# Tuning a nanobody against a SLAP domain-containing protein

The target is a SLAP domain-containing protein from Heyndrickxia sporothermodurans, possibly a single domain of it, and the binder is a nanobody. All structures and binding outcomes here come from computation, not measurement.

Target sequence: MLFSKNKQLRSERAFVLEEKERDFNEDELVDTELSILPNWTDSIEQEYVLRFLNNENEPMKQNKISLSGIEINEDEDGGIIVTAFVRSSLKKAVTLESLPIILIGPEGERLASKVFDLSELGEIPPRTSRPWHFFFSPFDIYSSSIPKNGWRLAFEIQKNNR

Starting nanobody: DVQLVESGGGLVQPGGSLRLSCAASGRTFSIAYMGWFRQAPGKEREFVVAINDDGTTDDAVSLEGRFTISRDNAKNTVYLQINSLRPEDTAVYYCASSNFYVSGPGIYRALFNYWGQGTLVTVSS

Modelled complex:
Amino acid sequence: MLFSKNKQLRSERAFVLEEKERDFNEDELVDTELSILPNWTDSIEQEYVLRFLNNENEPMKQNKISLSGIEINEDEDGGIIVTAFVRSSLKKAVTLESLPIILIGPEGERLASKVFDLSELGEIPPRTSRPWHFFFSPFDIYSSSIPKNGWRLAFEIQKNNR
Amino acid sequence: DVQLVESGGGLVQPGGSLRLSCAASGRTFSIAYMGWFRQAPGKEREFVVAINDDGTTDDAVSLEGRFTISRDNAKNTVYLQINSLRPEDTAVYYCASSNFYVSGPGIYRALFNYWGQGTLVTVSS
Repeated sequence: MLFSKNKQLRSERAFVLEEKERDFNEDELVDTELSILPNWTDSIEQEYVLRFLNNENEPMKQNKISLSGIEINEDEDGGIIVTAFVRSSLKKAVTLESLPIILIGPEGERLASKVFDLSELGEIPPRTSRPWHFFFSPFDIYSSSIPKNGWRLAFEIQKNNR
Repeated sequence: DVQLVESGGGLVQPGGSLRLSCAASGRTFSIAYMGWFRQAPGKEREFVVAINDDGTTDDAVSLEGRFTISRDNAKNTVYLQINSLRPEDTAVYYCASSNFYVSGPGIYRALFNYWGQGTLVTVSS
């Protein structure tokens, strides 16, 4: 069922996309190309590192949004900065307004959580990976220590396939 | 909010089979994982099995494959087929769900934030 509450072009939620008539190639995995916002990087070396890391990403199932972790750092005030690719294997560009994220430890434990405002992430082109920094303040953190390895990101995606 | 309603519990004999159902309603467009937990009298609630929206499953090793989960995304419903029932399977079975996806393999039990009321399964001769 199509829902038209805005003048934007709409598409179905992610689950509804999976409920449509299957494409013959629906099970084929797809690569995502690097998409860096202007002035997001500090140097050409950083861009090369991001390109290398993106090339190591596994191909995605079609019609998905996902996060792929890059690194985790603590800041001097006790906060945490998680850098990750925001990846889209959608066929159309997408804008994410907000993204609830949970930082998960190696034993499956919740380490931190926050609802991020992604208005500045911009429109994500189809089949791309876009790097972004996610800051958790000390108030968003449950754990007294943050593991360097084995952490994962959990995220909630609103199914607004526009 | 997600509301979960289990059904299908009851009294069965050892060696029998039972199929539980759990239907989700409410804000269901973001359910990433659905699964089952159980709590026997006097014991802590324990994980049984879960399935994500692409069909990937994770189950407790101690259950020896006797529990099979399946999911109908069109109906936001998960099913638990329990075979070769034993008296130690007697418990209240709870359906649970999570709206959070995780990149990479695995289902993370700490993410389950919505729970049903439970359905009692009693295995006795």

Numbering runs sequentially along each chain, not by an antibody scheme.

The starting design lays CDR3 against the target's strands. Its Phe100 rests on target Pro100, Ile102 and Ala154 through Glu156, while its Tyr101 pairs backbones with target Phe155. Binder Asn99, Val102, Tyr108 and Leu111 extend this patch, and CDR1 and CDR2 reach neighboring loops. Each step alters the parent sequence, meaning the best design so far.

## 1. I31M and Y101N

True or false: this variant would outperform the parent sequence in binding the target.

Prediction: False, it would do far worse.

No reliable pose emerges. Binder Ile31, in CDR1, has no lasting contact to lose, whereas Tyr101 lies against target Phe155. Asparagine could still pair backbones but lacks the ring, a plausible cause that this double substitution cannot isolate.

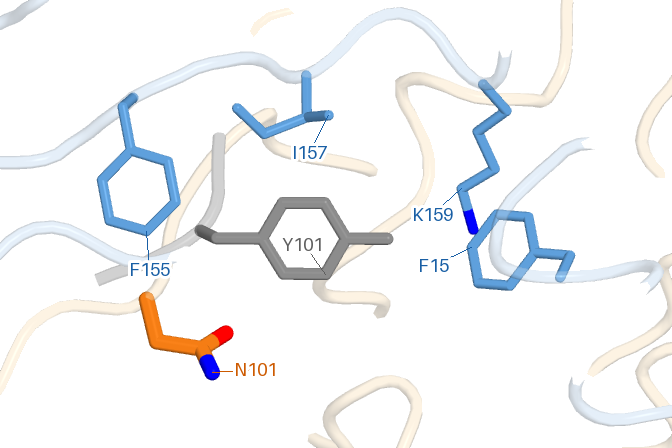
Y101N overlaid on the parent's pose near target Phe155 and Ile157, with the old side chain gray, the new one orange and target residues blue. The close-ups each come from a single predicted structure, whose polar contacts are dashed; the discussion ignores those that don't recur across predictions.

## 2. V102P

Where does V102P stand relative to the parent sequence in binding?

Prediction: Far behind it.

Binder Val102 sits against target Arg152 and Ala154, and with proline the model finds no dependable placement. Proline constrains the backbone and lacks an amide hydrogen, which may distort the strand pairing next door.

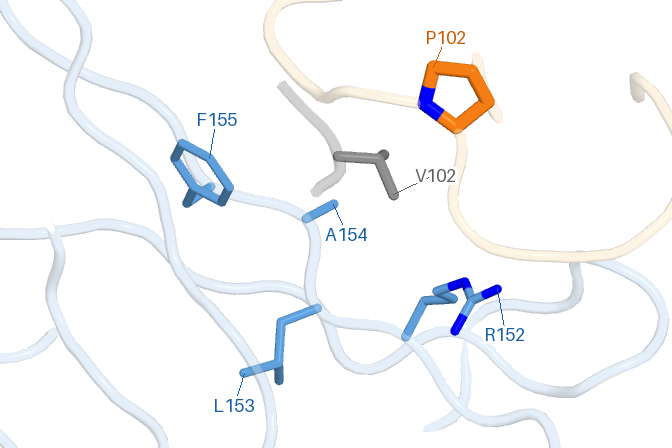
V102P overlaid on the parent's pose beside target Arg152 through Phe155.

## 3. S30Y and Y108S

Do these substitutions make a better binder?

Prediction: No, a much worse one.

The pose becomes uncertain. Binder Ser30 only grazes the target around Ile157, while Tyr108 leans on target Arg152 and hydrogen-bonds to it. Serine probably cannot reach that far, though added bulk at binder position 30 could also hurt.

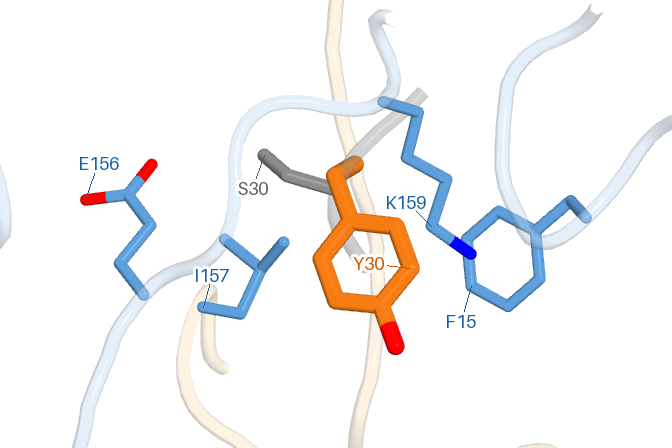
S30Y overlaid on the parent's pose near target Glu156, Ile157 and Lys159.

## 4. F29L and N99L

How does this pair change binding?

Prediction: It leaves binding about as it is.

Binder Phe29 rests on target Gln158 and Lys159, but leucine merely brushes Lys159. Leu99 keeps asparagine's contact with target Glu156. The pose shifts, and the backbone of binder Pro105 gains a hydrogen bond to target Arg152, perhaps offsetting the lost packing.

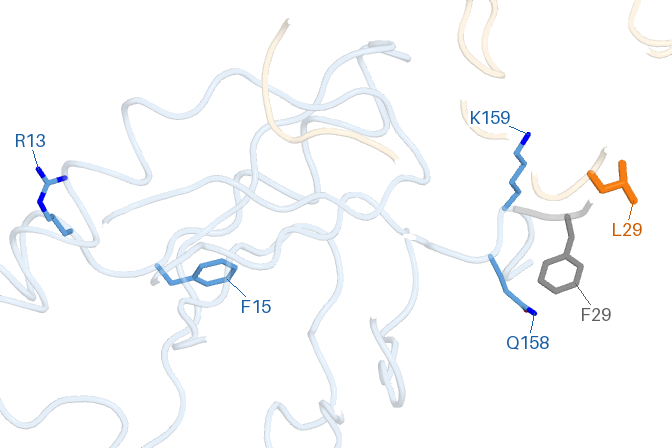
F29L near target Gln158 and Lys159.

## 5. D53Y and F100L

True or false: this variant would bind better than the parent sequence.

Prediction: False, it would fall far short.

No trustworthy pose remains. Leucine offers less surface than binder Phe100 for covering the patch around target Ile102 and Phe155. However, CDR2's Asp53, which skims target Lys64, also trades its charge for a bulky ring, so either could be responsible.

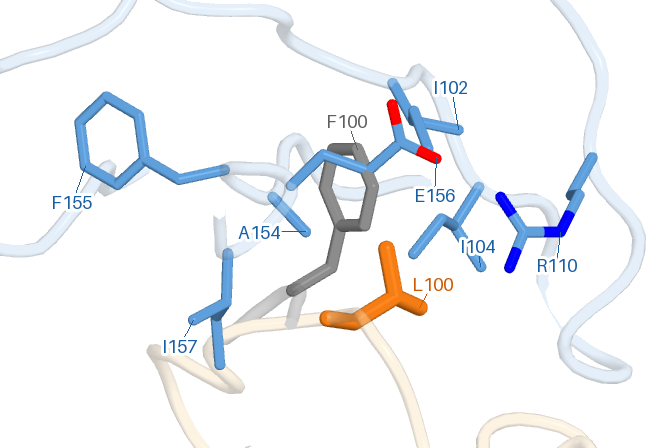
F100L among target Ile102, Ala154, Phe155 and Glu156.

## 6. N99S and F100N

Where does this variant rank against the parent sequence?

Prediction: A long way behind.

The model cannot settle on a pose. Serine shortens the binder side chain touching target Glu156, and asparagine puts a small polar group where Phe100 covers a largely hydrophobic patch. The latter seems likelier to hurt, but is not tested alone.

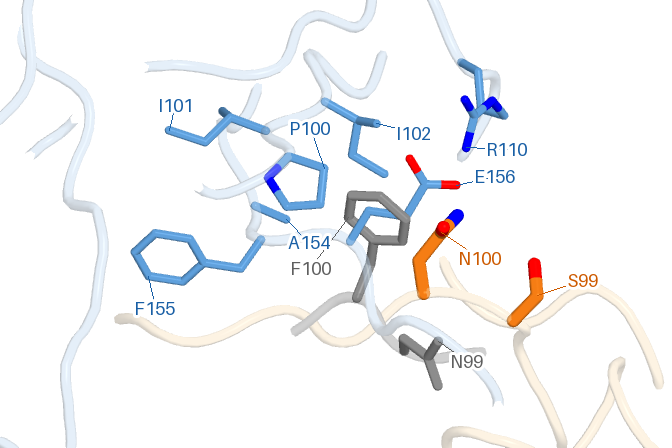
N99S and F100N near target Pro100, Ile102, Phe155 and Glu156.

## 7. Y101R and A110K

Does this pair improve the binder?

Prediction: No, it makes it far worse.

The placement is unreliable. Arginine replaces the binder ring lying on target Phe155, while binder Ala110, lightly touching target Gly108 and Arg110, becomes lysine. Lost aromatic packing or repulsion from the target's positive charges could explain the drop.

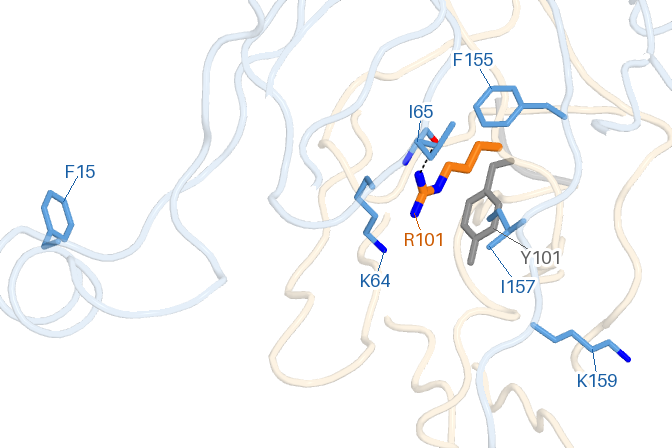
Y101R near target Lys64, Phe155, Ile157 and Lys159.

## 8. D54E

What does D54E do to binding?

Prediction: It leaves it essentially unchanged.

Binder Asp54, in CDR2, forms a salt bridge with target Lys61, and the longer glutamate reaches Lys64 too. As the pose shifts, binder Ser103's backbone hydrogen-bonds to target Arg152 and binder Tyr108 meets target Gly108. The extra contacts bring no clear gain, so the starting design remains the parent sequence.

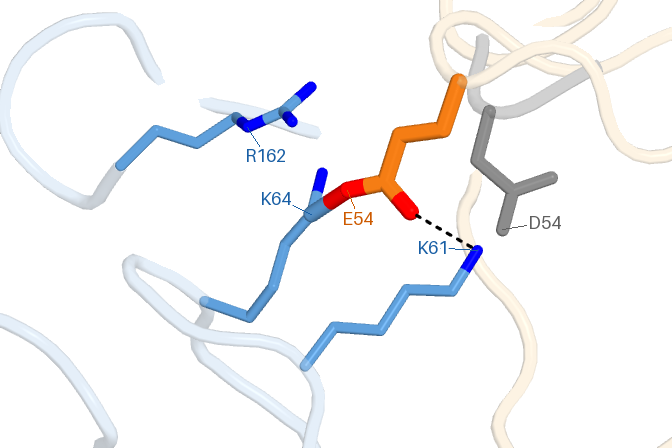
D54E near target Lys61, Lys64 and Arg162.

## 9. S103N

True or false: S103N would outperform the parent sequence.

Prediction: True, it would bind better.

Binder Ser103 only skims the strands around target Leu67 and Arg152. Asparagine rests on target Ser66 and hydrogen-bonds to Ser68, while its backbone bonds to Arg152. The longer amide appears to suit these polar neighbors. In the shifted pose, binder Asp54 also pairs with target Lys64, and binder Thr56 bonds to target Lys61. S103N is carried forward.

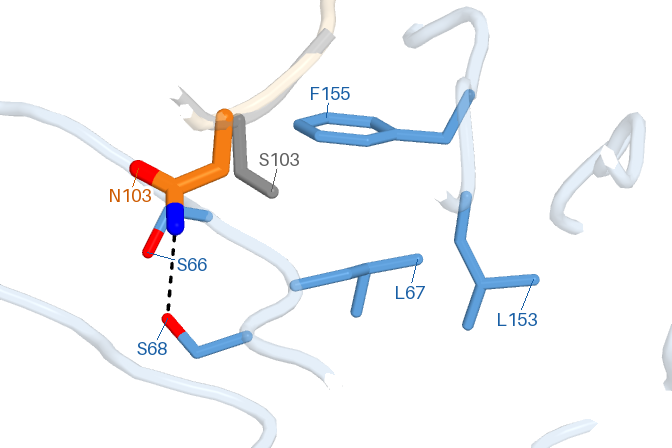
S103N beside target Ser66, Leu67 and Ser68.

## 10. D54Q and N103W

Where does this variant stand against the new parent sequence?

Prediction: Far behind it.

No convincing pose is found. Glutamine removes the charge that pairs binder Asp54 with target Lys61 and Lys64. Tryptophan puts a large ring where binder Asn103 bonds to target Ser68. Either could undo the fit.

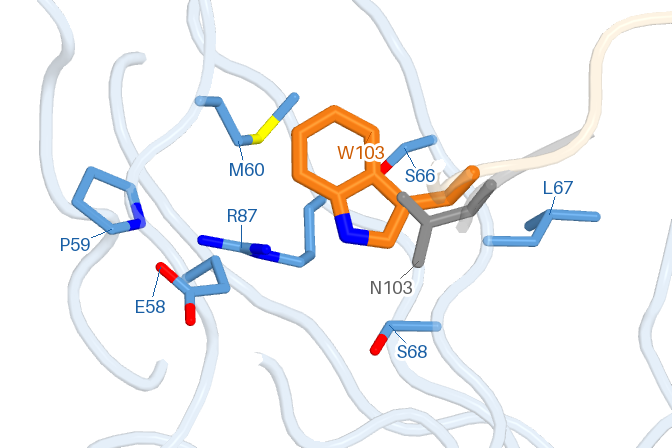
N103W near target Ser66, Leu67, Ser68 and Arg87.

## 11. L111T

Does L111T make a better binder?

Prediction: No, it is about the same.

Binder Leu111 nestles against target Ile104 and Ala154, which the smaller threonine only grazes. The pose shifts, weakening CDR2's contacts with target Lys61 and Lys64, but binder Ala110 gains packing and a backbone hydrogen bond with target Arg110. These changes may cancel, and leucine stays.

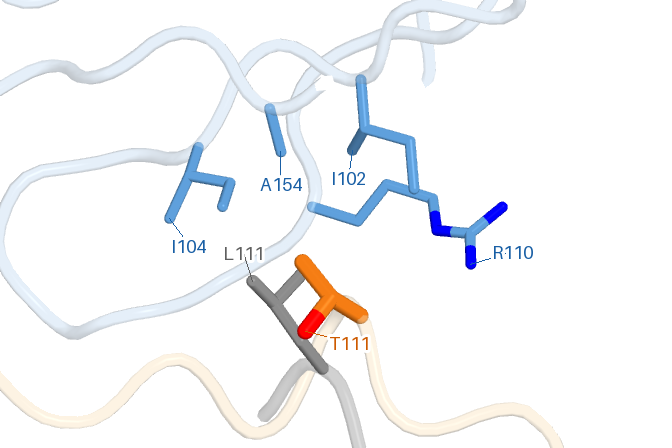
L111T near target Ile102, Ile104, Arg110 and Ala154.

## 12. V102K

How does V102K affect binding?

Prediction: It erodes binding severely.

The model loses confidence in the pose. Lysine brings a long, positive side chain to where binder Val102 touches target Arg152 and Ala154, so repulsion or crowding is plausible. Together with the proline result, this suggests a need for a compact, uncharged residue that tolerates a strand-like backbone.

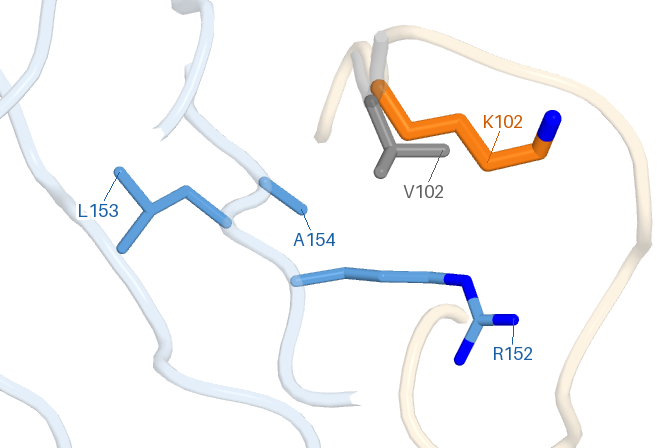
V102K beside target Arg152, Leu153 and Ala154.

## 13. S30E and G106R

True or false: this variant would bind better than the parent sequence.

Prediction: True, and by a large margin.

Where binder Ser30 grazes target Ile157, glutamate packs against it and pairs backbones with it. Binder Gly106, in CDR3, has no stable contact, but arginine forms a salt bridge with target Glu107 and hydrogen-bonds to the backbone of target Pro106.

Binder Thr28 also pairs backbones with target Lys159, and binder Phe29 meets target Glu156. Against that, binder Arg27 nears the like-charged Lys159, and binder Tyr108 and Leu111 lose some packing. Anchoring both sides of the site may explain the gain, though the credit cannot be divided. Both substitutions are carried forward.

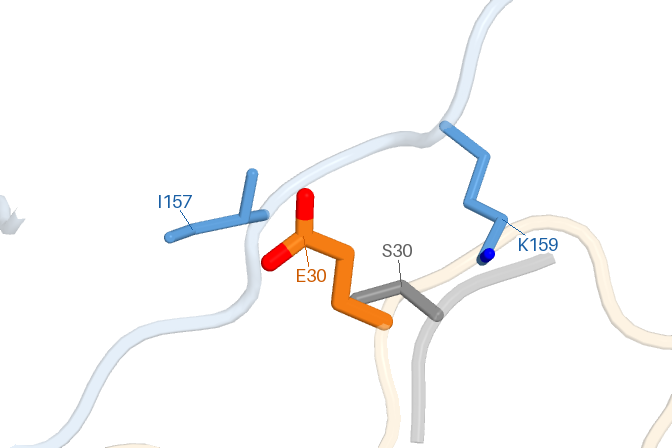
S30E near target Ile157 and Lys159.

## 14. F29I and F100L

Where does this variant fall relative to the parent sequence?

Prediction: Far behind it.

Binder Phe29 covers target Glu156 through Gln158, whereas isoleucine just brushes Gln158. Binder Leu100 keeps most of phenylalanine's contacts but loses target Ala154. Binder Glu30's backbone pairing and Tyr101's packing with target Ile157 also vanish. Relief of the Arg27 repulsion apparently cannot make up for this looser fit.

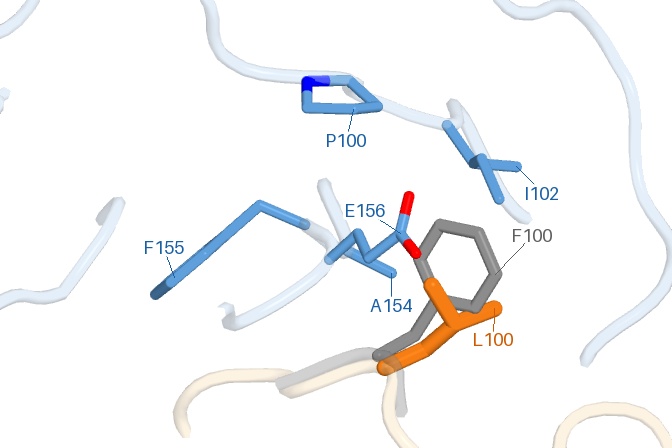
F100L among target Pro100, Ile102, Ala154, Phe155 and Glu156.

## 15. T56E and A110V

Do these substitutions improve the binder?

Prediction: Yes, they do.

Neither threonine nor glutamate at binder position 56 holds a steady contact here, so contacts reveal no role for T56E. Binder Val110 keeps alanine's packing on target Gly108 and adds a hydrogen bond from its backbone to target Arg110.

The pose shifts: binder Ala32 packs against target Ile157, and binder Asn99 pairs backbones with it. Binder Phe29 moves from target Glu156 to Lys159, which loses both its Thr28 pairing and its Arg27 repulsion. The gain may come from this rearrangement, and both substitutions are kept.

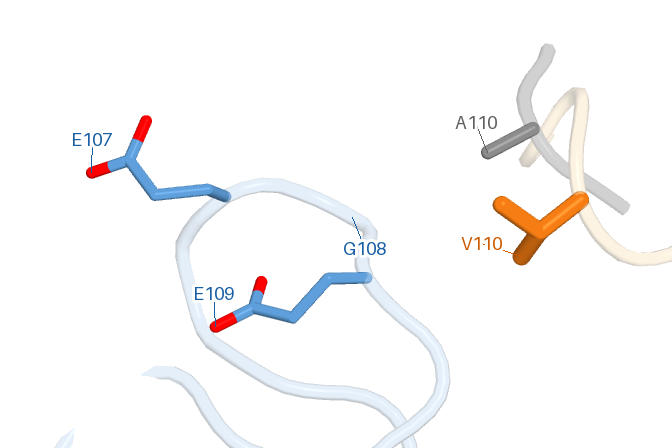
A110V beside target Glu107, Gly108 and Glu109.

## 16. F29Y and L111I

What does this pair do to binding?

Prediction: It weakens binding sharply.

No credible pose survives. Tyrosine adds a hydroxyl to the binder ring on target Lys159, and isoleucine changes the branching of the side chain on target Ile104 and Ala154. Both positions accept other residues in earlier designs, so the contacts do not explain so large a loss.

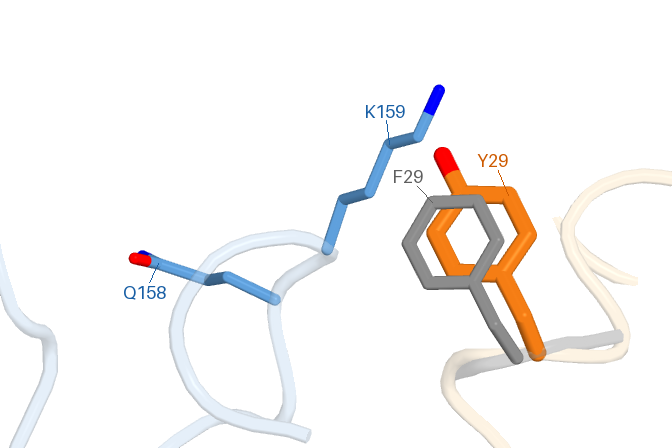
F29Y overlaid on the parent's pose near target Gln158 and Lys159.

## What the target favors

The best design comes from step 15 and carries S30E, T56E, S103N, G106R and A110V. It has a confidently modelled interface and is predicted to bind far better than the start.

Final nanobody: DVQLVESGGGLVQPGGSLRLSCAASGRTFEIAYMGWFRQAPGKEREFVVAINDDGETDDAVSLEGRFTISRDNAKNTVYLQINSLRPEDTAVYYCASSNFYVNGPRIYRVLFNYWGQGTLVTVSS

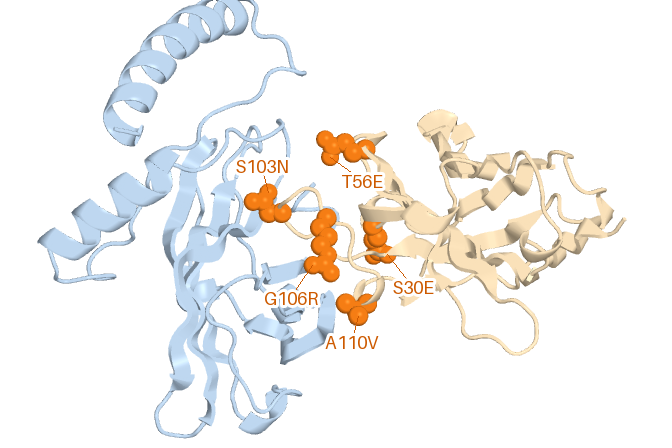
The final complex, with the target pale blue, the binder pale orange and side chains that differ from the start as orange spheres.

The predictions favor a CDR3 that pairs backbones with target Phe155 and Ile157 through binder positions 101 and 99. They favor aromatic rings at binder positions 100 and 101, although these are only changed alongside other residues. A compact valine at 102 suits target Arg152 and Ala154, and an asparagine at 103 reaches target Ser68.

Around this core, binder Arg106 bonds to the target backbone at Pro106, and binder Tyr108, Val110 and Leu111 cover the area around target Ile104 and Gly108. Binder Phe29 and Ala32 hold the target loop from Ile157 to Lys159, while acidic binder residues at 53 and 54 complement target Lys64 and Arg162. Binder Glu30 and Glu56 belong to favored pairs but make no firm contact in the final pose.

The clearest things to avoid are proline and lysine at binder position 102. With less certainty, the predictions also disfavor removing the rings at 100, 101 or 108, placing bulky aromatics at 30, 53 or 103, and neutralizing the charge at 54.